Student: The target is an anti-sigma factor antagonist from Actinomycetes, and the binder is a nanobody.

Target: MSLSTREAGRSTVIAVRGEVDLDNAGELDEALAAAGRACPGAVVLDLAAVTFLDSTTINVVLRAHGVLGPRLRLAALSPFVERVLGITGVSDVLSVFPGVGEALEADAV

Starting design: QLQLQESGPGLVKPSETLSLTCTVSGGPVLDLMYLTGWIRQPPGKGLEWIGDINRFEKTKYNPSLENRVTISVDTSKNQFSLKLSSVTAADTAVYYCARFGITRRAEPYVDVRGQGTLVTVSS

In silico complex, binder last:
């Protein structure tokens, strides 16, 4: 797993690549928390390059949603992530967008 | 070790409501990476998925049954239930409660199944 973080105006984009599981989900947890404190706008999680995630990772994202609310935006779900979040129903409780551009253009409130 | 046990009447009259309960032991009825629900097997036919309910208590049903089916959960009793209204002889089947898991390829599969209970729709 690798993370990259960039600022986009008042927002932050966190791009995640590879497999995210209990061995590395803590890095994502810290990145989400730091982004939430660092900017007032959206925190966009770019998941296009994520090939696998587990329940530990999903719980990290759900916890971040509990703190950030509509500021947390998931973008560009890979086929695997889309299926898992769809089957579990998690995508119905989170803000999901087709791409990063769409996630950045959405109103925060 | 998670176990599922069906309970309910084995005989239901036509036009009435079939009502079954599944008691879950050895684990919680709702879990993030699992679905719970019902499947059935009519005599001489294959298994038919009836529906399931997710961790957030949202339901999905087989389109052929969806206007007659209700699946609900009671977390305080660690149980979930099936109601199938307006039954006919075509609803005679062995009914199984089940827990569905998700593979590493994001494909659902039957993780745990009850022993099944025969429900006959007959006058």
């Amino acid at each position: 797993m690798s993370l990259s973080t960039r600022e986009a105006g008042r927002s932050t984009v966190i791009a995640v690549r590879g497999e995210v599981d209990l061995d590395n989900a803590g890095e994502l947890d810290e990145a989400l928390a730091a982004a939430g404190r660092a900017c007032p706008g959206a925190v966009v999680l770019d998941l296009a390059a994520v090939t696998f995630l587990d329940s530990t990772t999903i719980n990290v994202v759900l916890r971040a949603h509990g703190v950030l609310g509509p500021r947390l935006r998931l973008a560009a779900l890979s086929p695997f992530v889309e299926r898992v979040l769809g089957i579990t129903g998690v995508s119905d409780v989170l803000s999901v967008f087709p791409g990063v551009g769409e996630a950045l253009e959405a109103d925060a409130v | 070790q998670l176990q599922l046990q069906e309970s309910g009447p084995g005989l239901v009259k036509p036009s009435e409501t079939l009502s079954l309960t599944c008691t879950v032991s050895g684990g919680p009825v709702l879990d993030l990476m699992y679905l719970t629900g019902w499947i059935r097997q009519p005599p001489g036919k294959g298994l038919e998925w009836i529906g399931d309910i997710n961790r957030f208590e949202k339901t999905k049903y087989n389109p052929s049954l969806e206007n007659r089916v209700t699946i609900s959960v009671d977390t305080s009793k660690n149980q979930f239930s099936l109601k199938l209204s307006s039954v006919t002889a075509a609803d005679t089947a062995v009914y199984y409660c089940a827990r569905f898991g998700i593979t590493r390829r994001a494909e659902p599969y039957v993780d745990v199944r009850g022993q099944g209970t025969l429900v006959t729709v007959s006058s």

How does this design sit on the target?

Tutor: Every structure and outcome here comes from computational prediction rather than measurement. Numbering runs sequentially along each chain, without an antibody scheme.

In the binder's CDR1 loop, L32 and M33 rest against target helix residues S55 and I58. In CDR2, N54 meets target T88, while F56 covers target G89, V90 and V93. In CDR3, I102 contacts target I87, and A106 lies against target F80 and R83. Binder R104 reaches the target's loops, forming a salt bridge with E19 and leaning on F52.

Student: What's the verdict on the first trial, D31E/M33L/T103D in the binder?

Tutor: Neutral: predicted binding is about unchanged. Position 31 stays without steady contact. L33 keeps methionine's partners and adds target D54 and T88, while D103 grazes target F80, where threonine had no lasting contact. Binder N54 gains a hydrogen bond to the backbone of target T88, and binder P108 meets target I87. Extra contacts evidently don't guarantee improvement. The starting design remains the parent, the best so far, on which the next trial builds.

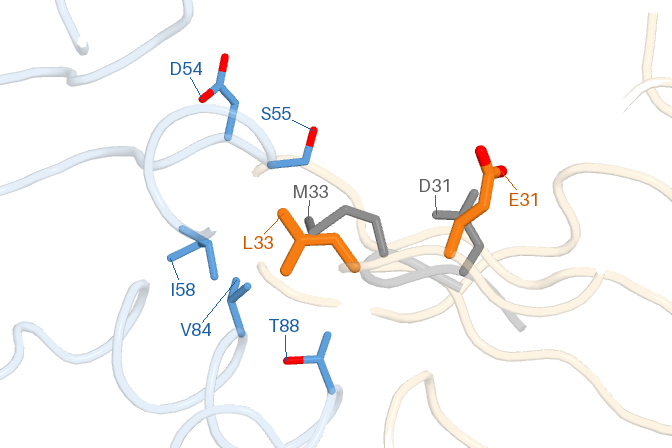
M33L and D31E with target S55, I58 and T88, showing old side chains in gray, new ones in orange and target residues in blue. Only one of the repeated predictions is pictured each time, with dashes for its possible hydrogen bonds; some don't hold up in repeat predictions, and the text doesn't count them.

Student: How does R55Y/F56Y/T103D alter the interaction?

Tutor: The predicted interaction is enhanced, and this becomes the parent. Y55 only brushes target T88, as arginine did, and Y56 keeps an aromatic ring over target G89, V90 and V93. Binder D103, N54 and P108 gain the same contacts as in the previous trial, while L32 loses target S55. The tyrosines may account for the difference, but no change is isolated.

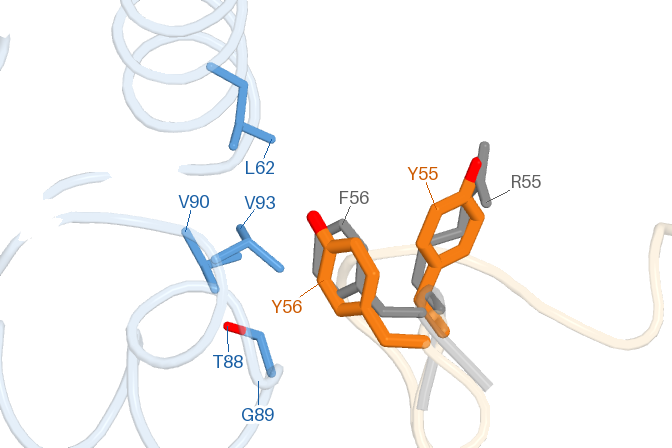
F56Y and R55Y with target T88, G89, V90 and V93.

Student: What would you expect Y55W/R105S to do to binding?

Tutor: Probably weaken it greatly. In the parent, Y55 skims target T88, and R105 has a backbone hydrogen bond with target R83. The variant has no reliable predicted pose, so its contacts can't be read. Either tryptophan's bulk or an altered CDR3 shape could be responsible.

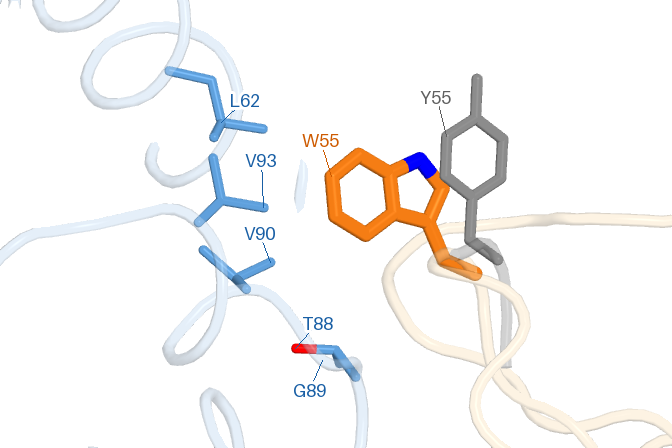
Y55W with target L62, T88 and G89.

Student: Would D103G strengthen the binder's grip?

Tutor: No, it weakens the predicted grip. Glycine grazes target F80 just as aspartate does, but binder N54 loses its hydrogen bond to target T88. Glycine allows more backbone freedom, so it may loosen CDR3 and shift how the binder sits. D103 stays.

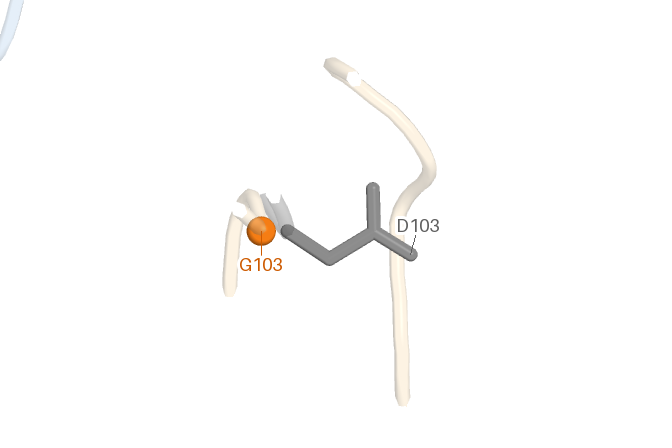
D103G, with no target residue close enough to draw.

Student: How's binding affected by R104N?

Tutor: Very negatively, in the prediction. R104 pairs with target E19 and lies against target F52; with asparagine, the binder can't be placed confidently. Asparagine is short and neutral, so this single change suggests that the site depends on arginine's reach, its positive charge, or both.

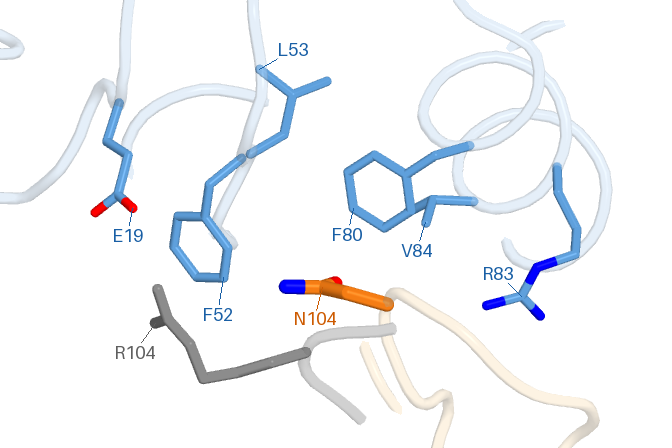
R104N with target E19, F52 and L53.

Student: What's the verdict on L32R/Y56F?

Tutor: Unfavorable, with far weaker predicted binding. The parent has L32 against target I58 and Y56 over target G89, V90 and V93, whereas the variant has no dependable pose. Phenylalanine makes those same contacts in the starting design, so suspicion falls on placing charged arginine beside hydrophobic I58, though that change isn't tested alone.

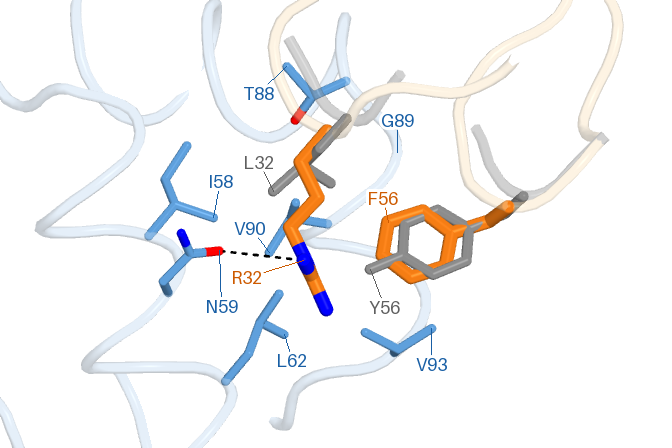
Y56F and L32R with target I58, N59, V90 and V93.

Student: How does N54G/R104Y/A106G alter the interaction?

Tutor: The modelled interaction is sharply diminished, with no convincing pose. The changes remove the amide that bonds to target T88, the charge that pairs with target E19, and the methyl group beside target F80 and R83. Any of these losses could matter, as could the flexibility of the new glycines.

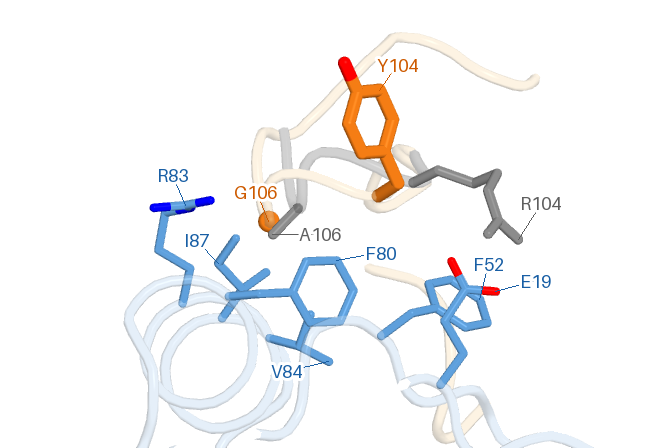
A106G and R104Y laid onto the parent's pose, with target E19, F52, F80 and R83.

Student: What would you expect from P108I, if anything?

Tutor: Stronger predicted binding, making this the new parent. Isoleucine contacts target I87, as proline did, and binder A106 gains a backbone hydrogen bond with target R83. Proline's ring restricts the backbone, so replacing it plausibly lets CDR3 settle against the helix while keeping a hydrophobic partner for I87.

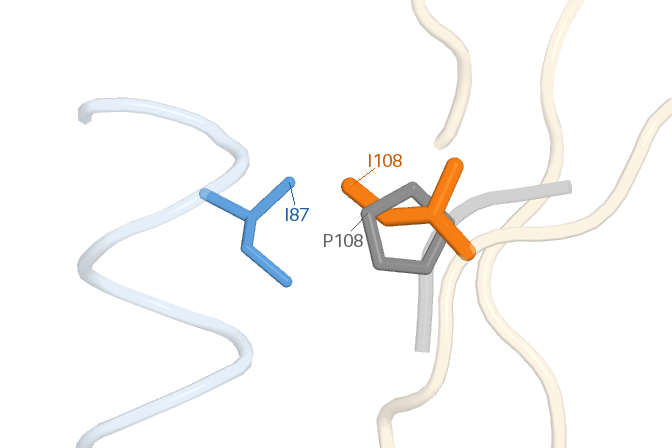
P108I with target I87.

Student: Would M33W/D103L strengthen the grip?

Tutor: No, the predicted grip is much weaker. In the parent, M33 lies along target S55 and I58, and D103 just reaches target F80. No trustworthy pose emerges for the variant. A rigid tryptophan may not fit where flexible methionine does, but losing aspartate's charge could also contribute.

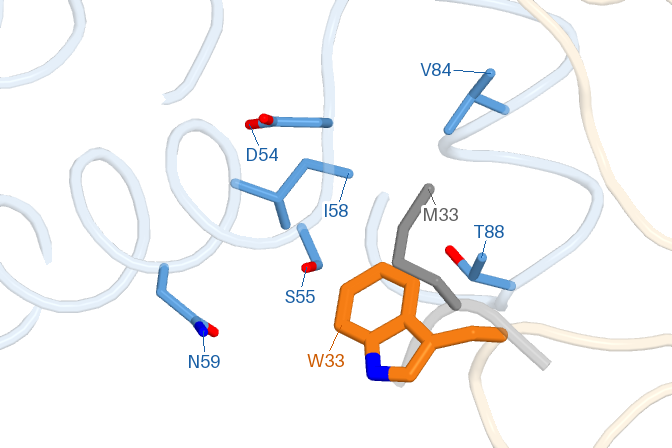
M33W with target S55, I58 and V84.

Student: How's binding affected by V110I?

Tutor: It isn't, really, according to the prediction. Neither valine nor isoleucine makes steady contact with the target here, so the extra carbon seems to have nothing to engage. The parent keeps V110.

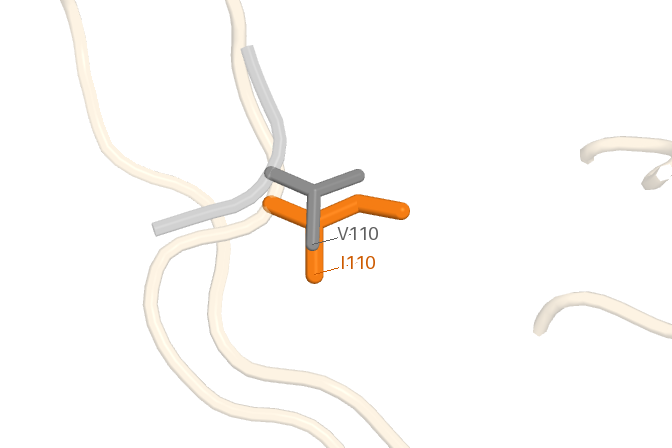
V110I, with no target residue close enough to draw.

Student: What's the verdict on I102Y?

Tutor: Unfavorable, with much weaker computed binding. Isoleucine sits against target I87, whereas tyrosine contacts target V84 instead. That suggests a compact aliphatic side chain fits this part of the helix, and a long ring with a polar tip cannot reproduce the fit.

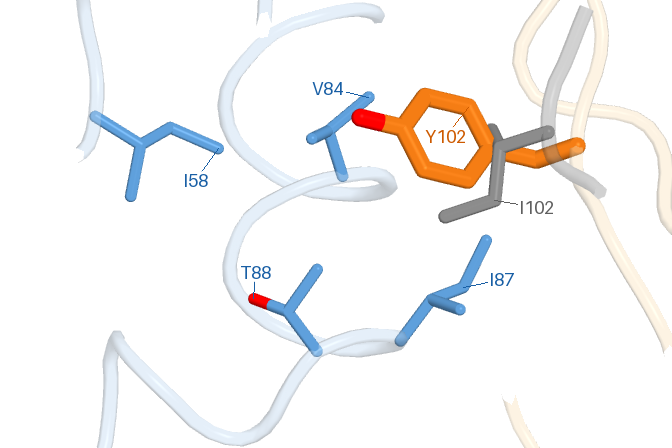
I102Y with target V84, I87 and T88.

Student: How does Y56L alter the interaction?

Tutor: The predicted interaction is greatly diminished. Leucine retains target G89 but loses V90 and V93. CDR1's contacts also shift: L32 regains target S55, and M33 trades target I58 for V84. Both phenylalanine and tyrosine span the patch at position 56, so a broad aromatic face appears to matter beyond hydrophobicity alone.

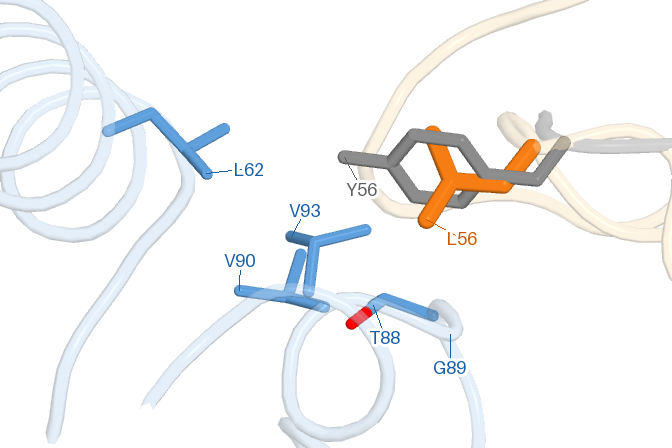
Y56L with target G89, V90 and V93.

Student: What would you expect M33L/I102V/A106T to do?

Tutor: Weaken predicted binding severely. The parent uses M33 against target S55 and I58, I102 against target I87, and A106 against target F80 and R83; the variant's placement is uncertain. M33L appeared earlier in a neutral trial, which points tentatively to the other changes. Valine may fall short of I87, or branched threonine may crowd alanine's space.

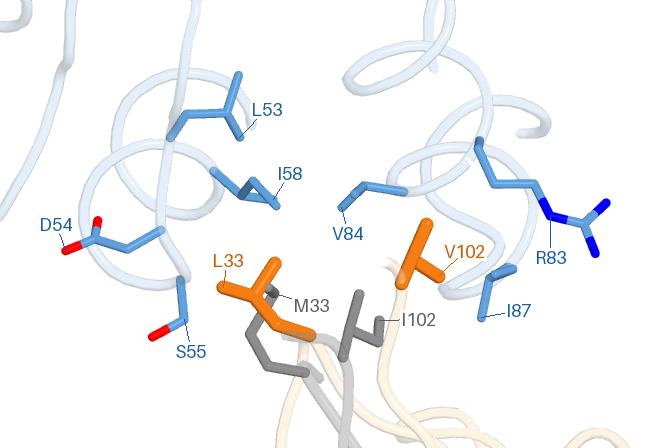
M33L and I102V with target S55, I58, V84 and I87.

Student: Would L35W/D103F/R104N strengthen the grip?

Tutor: No, the modelled grip is far weaker, and no reliable pose remains. In the parent, L35 contacts target I87, D103 grazes target F80, and R104 engages target E19 and F52. R104N alone was already very damaging, so this says little about the new aromatics.

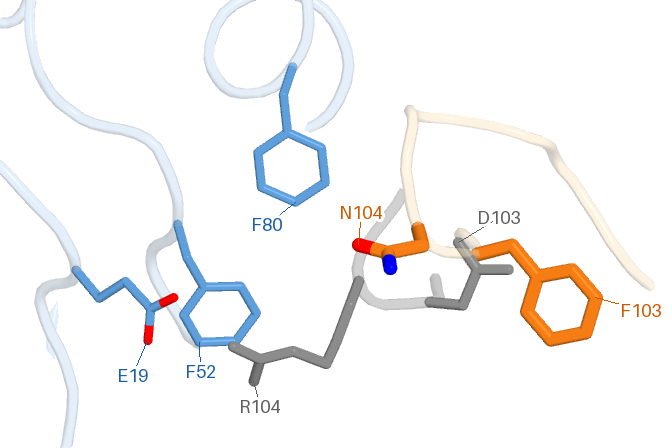
R104N and D103F with target E19, F52 and F80.

Student: How's binding affected by M33G/R104Y?

Tutor: Negatively, by a large predicted margin, with no settled pose. Glycine removes the side chain resting on target S55 and I58. Tyrosine could in principle lie against target F52, but it cannot replace the salt bridge to target E19. The two effects can't be separated here.

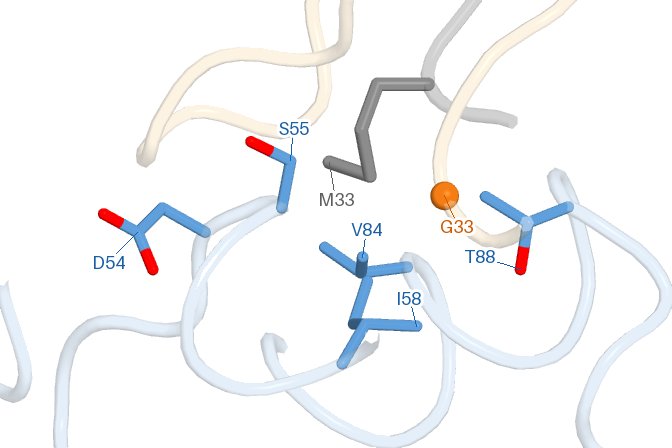
M33G with target S55, I58 and V84.

Student: What's the verdict on M33I/R104Y?

Tutor: Unfavorable: predicted binding is far weaker, and the pose is again uncertain. Keeping a hydrophobic side chain for target S55 and I58 doesn't rescue the design. Losing the salt bridge to target E19 is the likely common cause, although isoleucine's branching might also fit poorly.

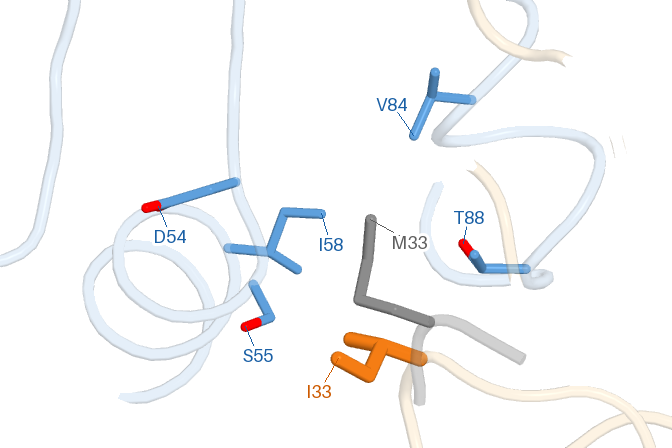
M33I with target S55, I58 and V84.

Student: How does D31E/T36S alter the interaction?

Tutor: The computed interaction is enhanced, and this becomes the parent. Neither position contacts the target steadily, before or after, but binder M33 gains contact with target V84. A subtle adjustment of CDR1 is possible, though direct contacts don't explain the gain or show which change matters.

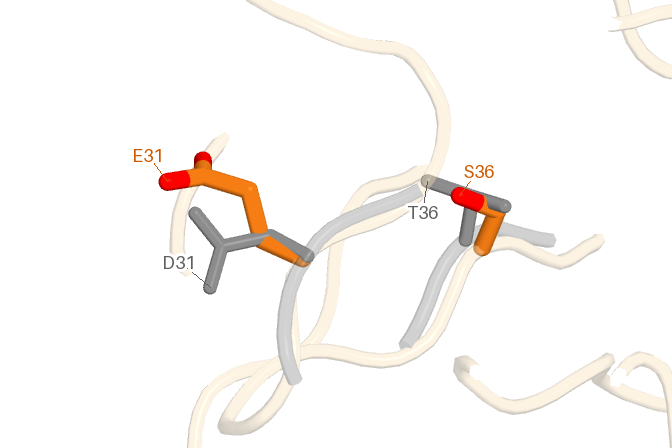
D31E and T36S, with no target residue close enough to draw.

Student: What would you expect A106S/E107L to do to binding?

Tutor: Probably weaken it a great deal. In the parent, A106 nestles against target F80 and R83, with a backbone hydrogen bond to the latter, and binder E107 forms a salt bridge with that same arginine. The variant has no dependable predicted pose. Leucine cannot supply the charge, and serine adds a hydroxyl to a close contact, so either could hurt.

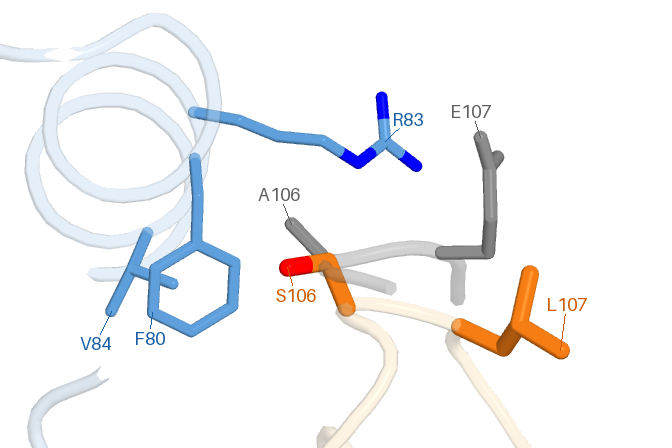
A106S and E107L with target F80, R83 and V84.

Student: Which design is best overall?

Tutor: The one carrying D31E/T36S/R55Y/F56Y/T103D/P108I. It is predicted to bind far better than the start, with a confidently modelled interface.

Final design: QLQLQESGPGLVKPSETLSLTCTVSGGPVLELMYLSGWIRQPPGKGLEWIGDINYYEKTKYNPSLENRVTISVDTSKNQFSLKLSSVTAADTAVYYCARFGIDRRAEIYVDVRGQGTLVTVSS

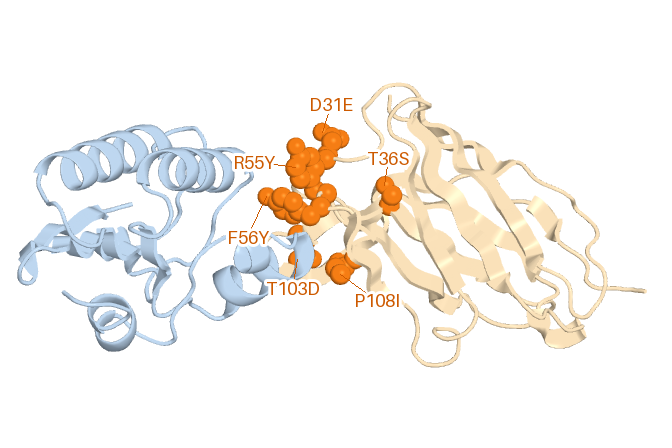
The whole final complex, with the target pale blue, the binder pale orange and side chains that differ from the start as orange spheres.

Student: So what does this target want from a binder?

Tutor: The predictions favor well-fitted hydrophobic side chains, supported by salt bridges. Binder L35, I102 and I108 gather around target I87, binder L32 meets target I58, and binder M33 lies against target S55 and V84. Position 56 does best with an aromatic ring spanning target G89, V90 and V93, while small A106 fits beside target F80 and R83.

For polar contacts, they favor keeping arginine at 104 for target E19, glutamate at 107 for target R83, and asparagine at 54 for the backbone of target T88.

The clearest evidence comes from single changes, which favor isoleucine over proline at 108 and argue against I102Y, D103G, R104N and Y56L. Combined changes suggest, less firmly, avoiding charge at 32, tryptophan at 33, and replacements for A106 or E107.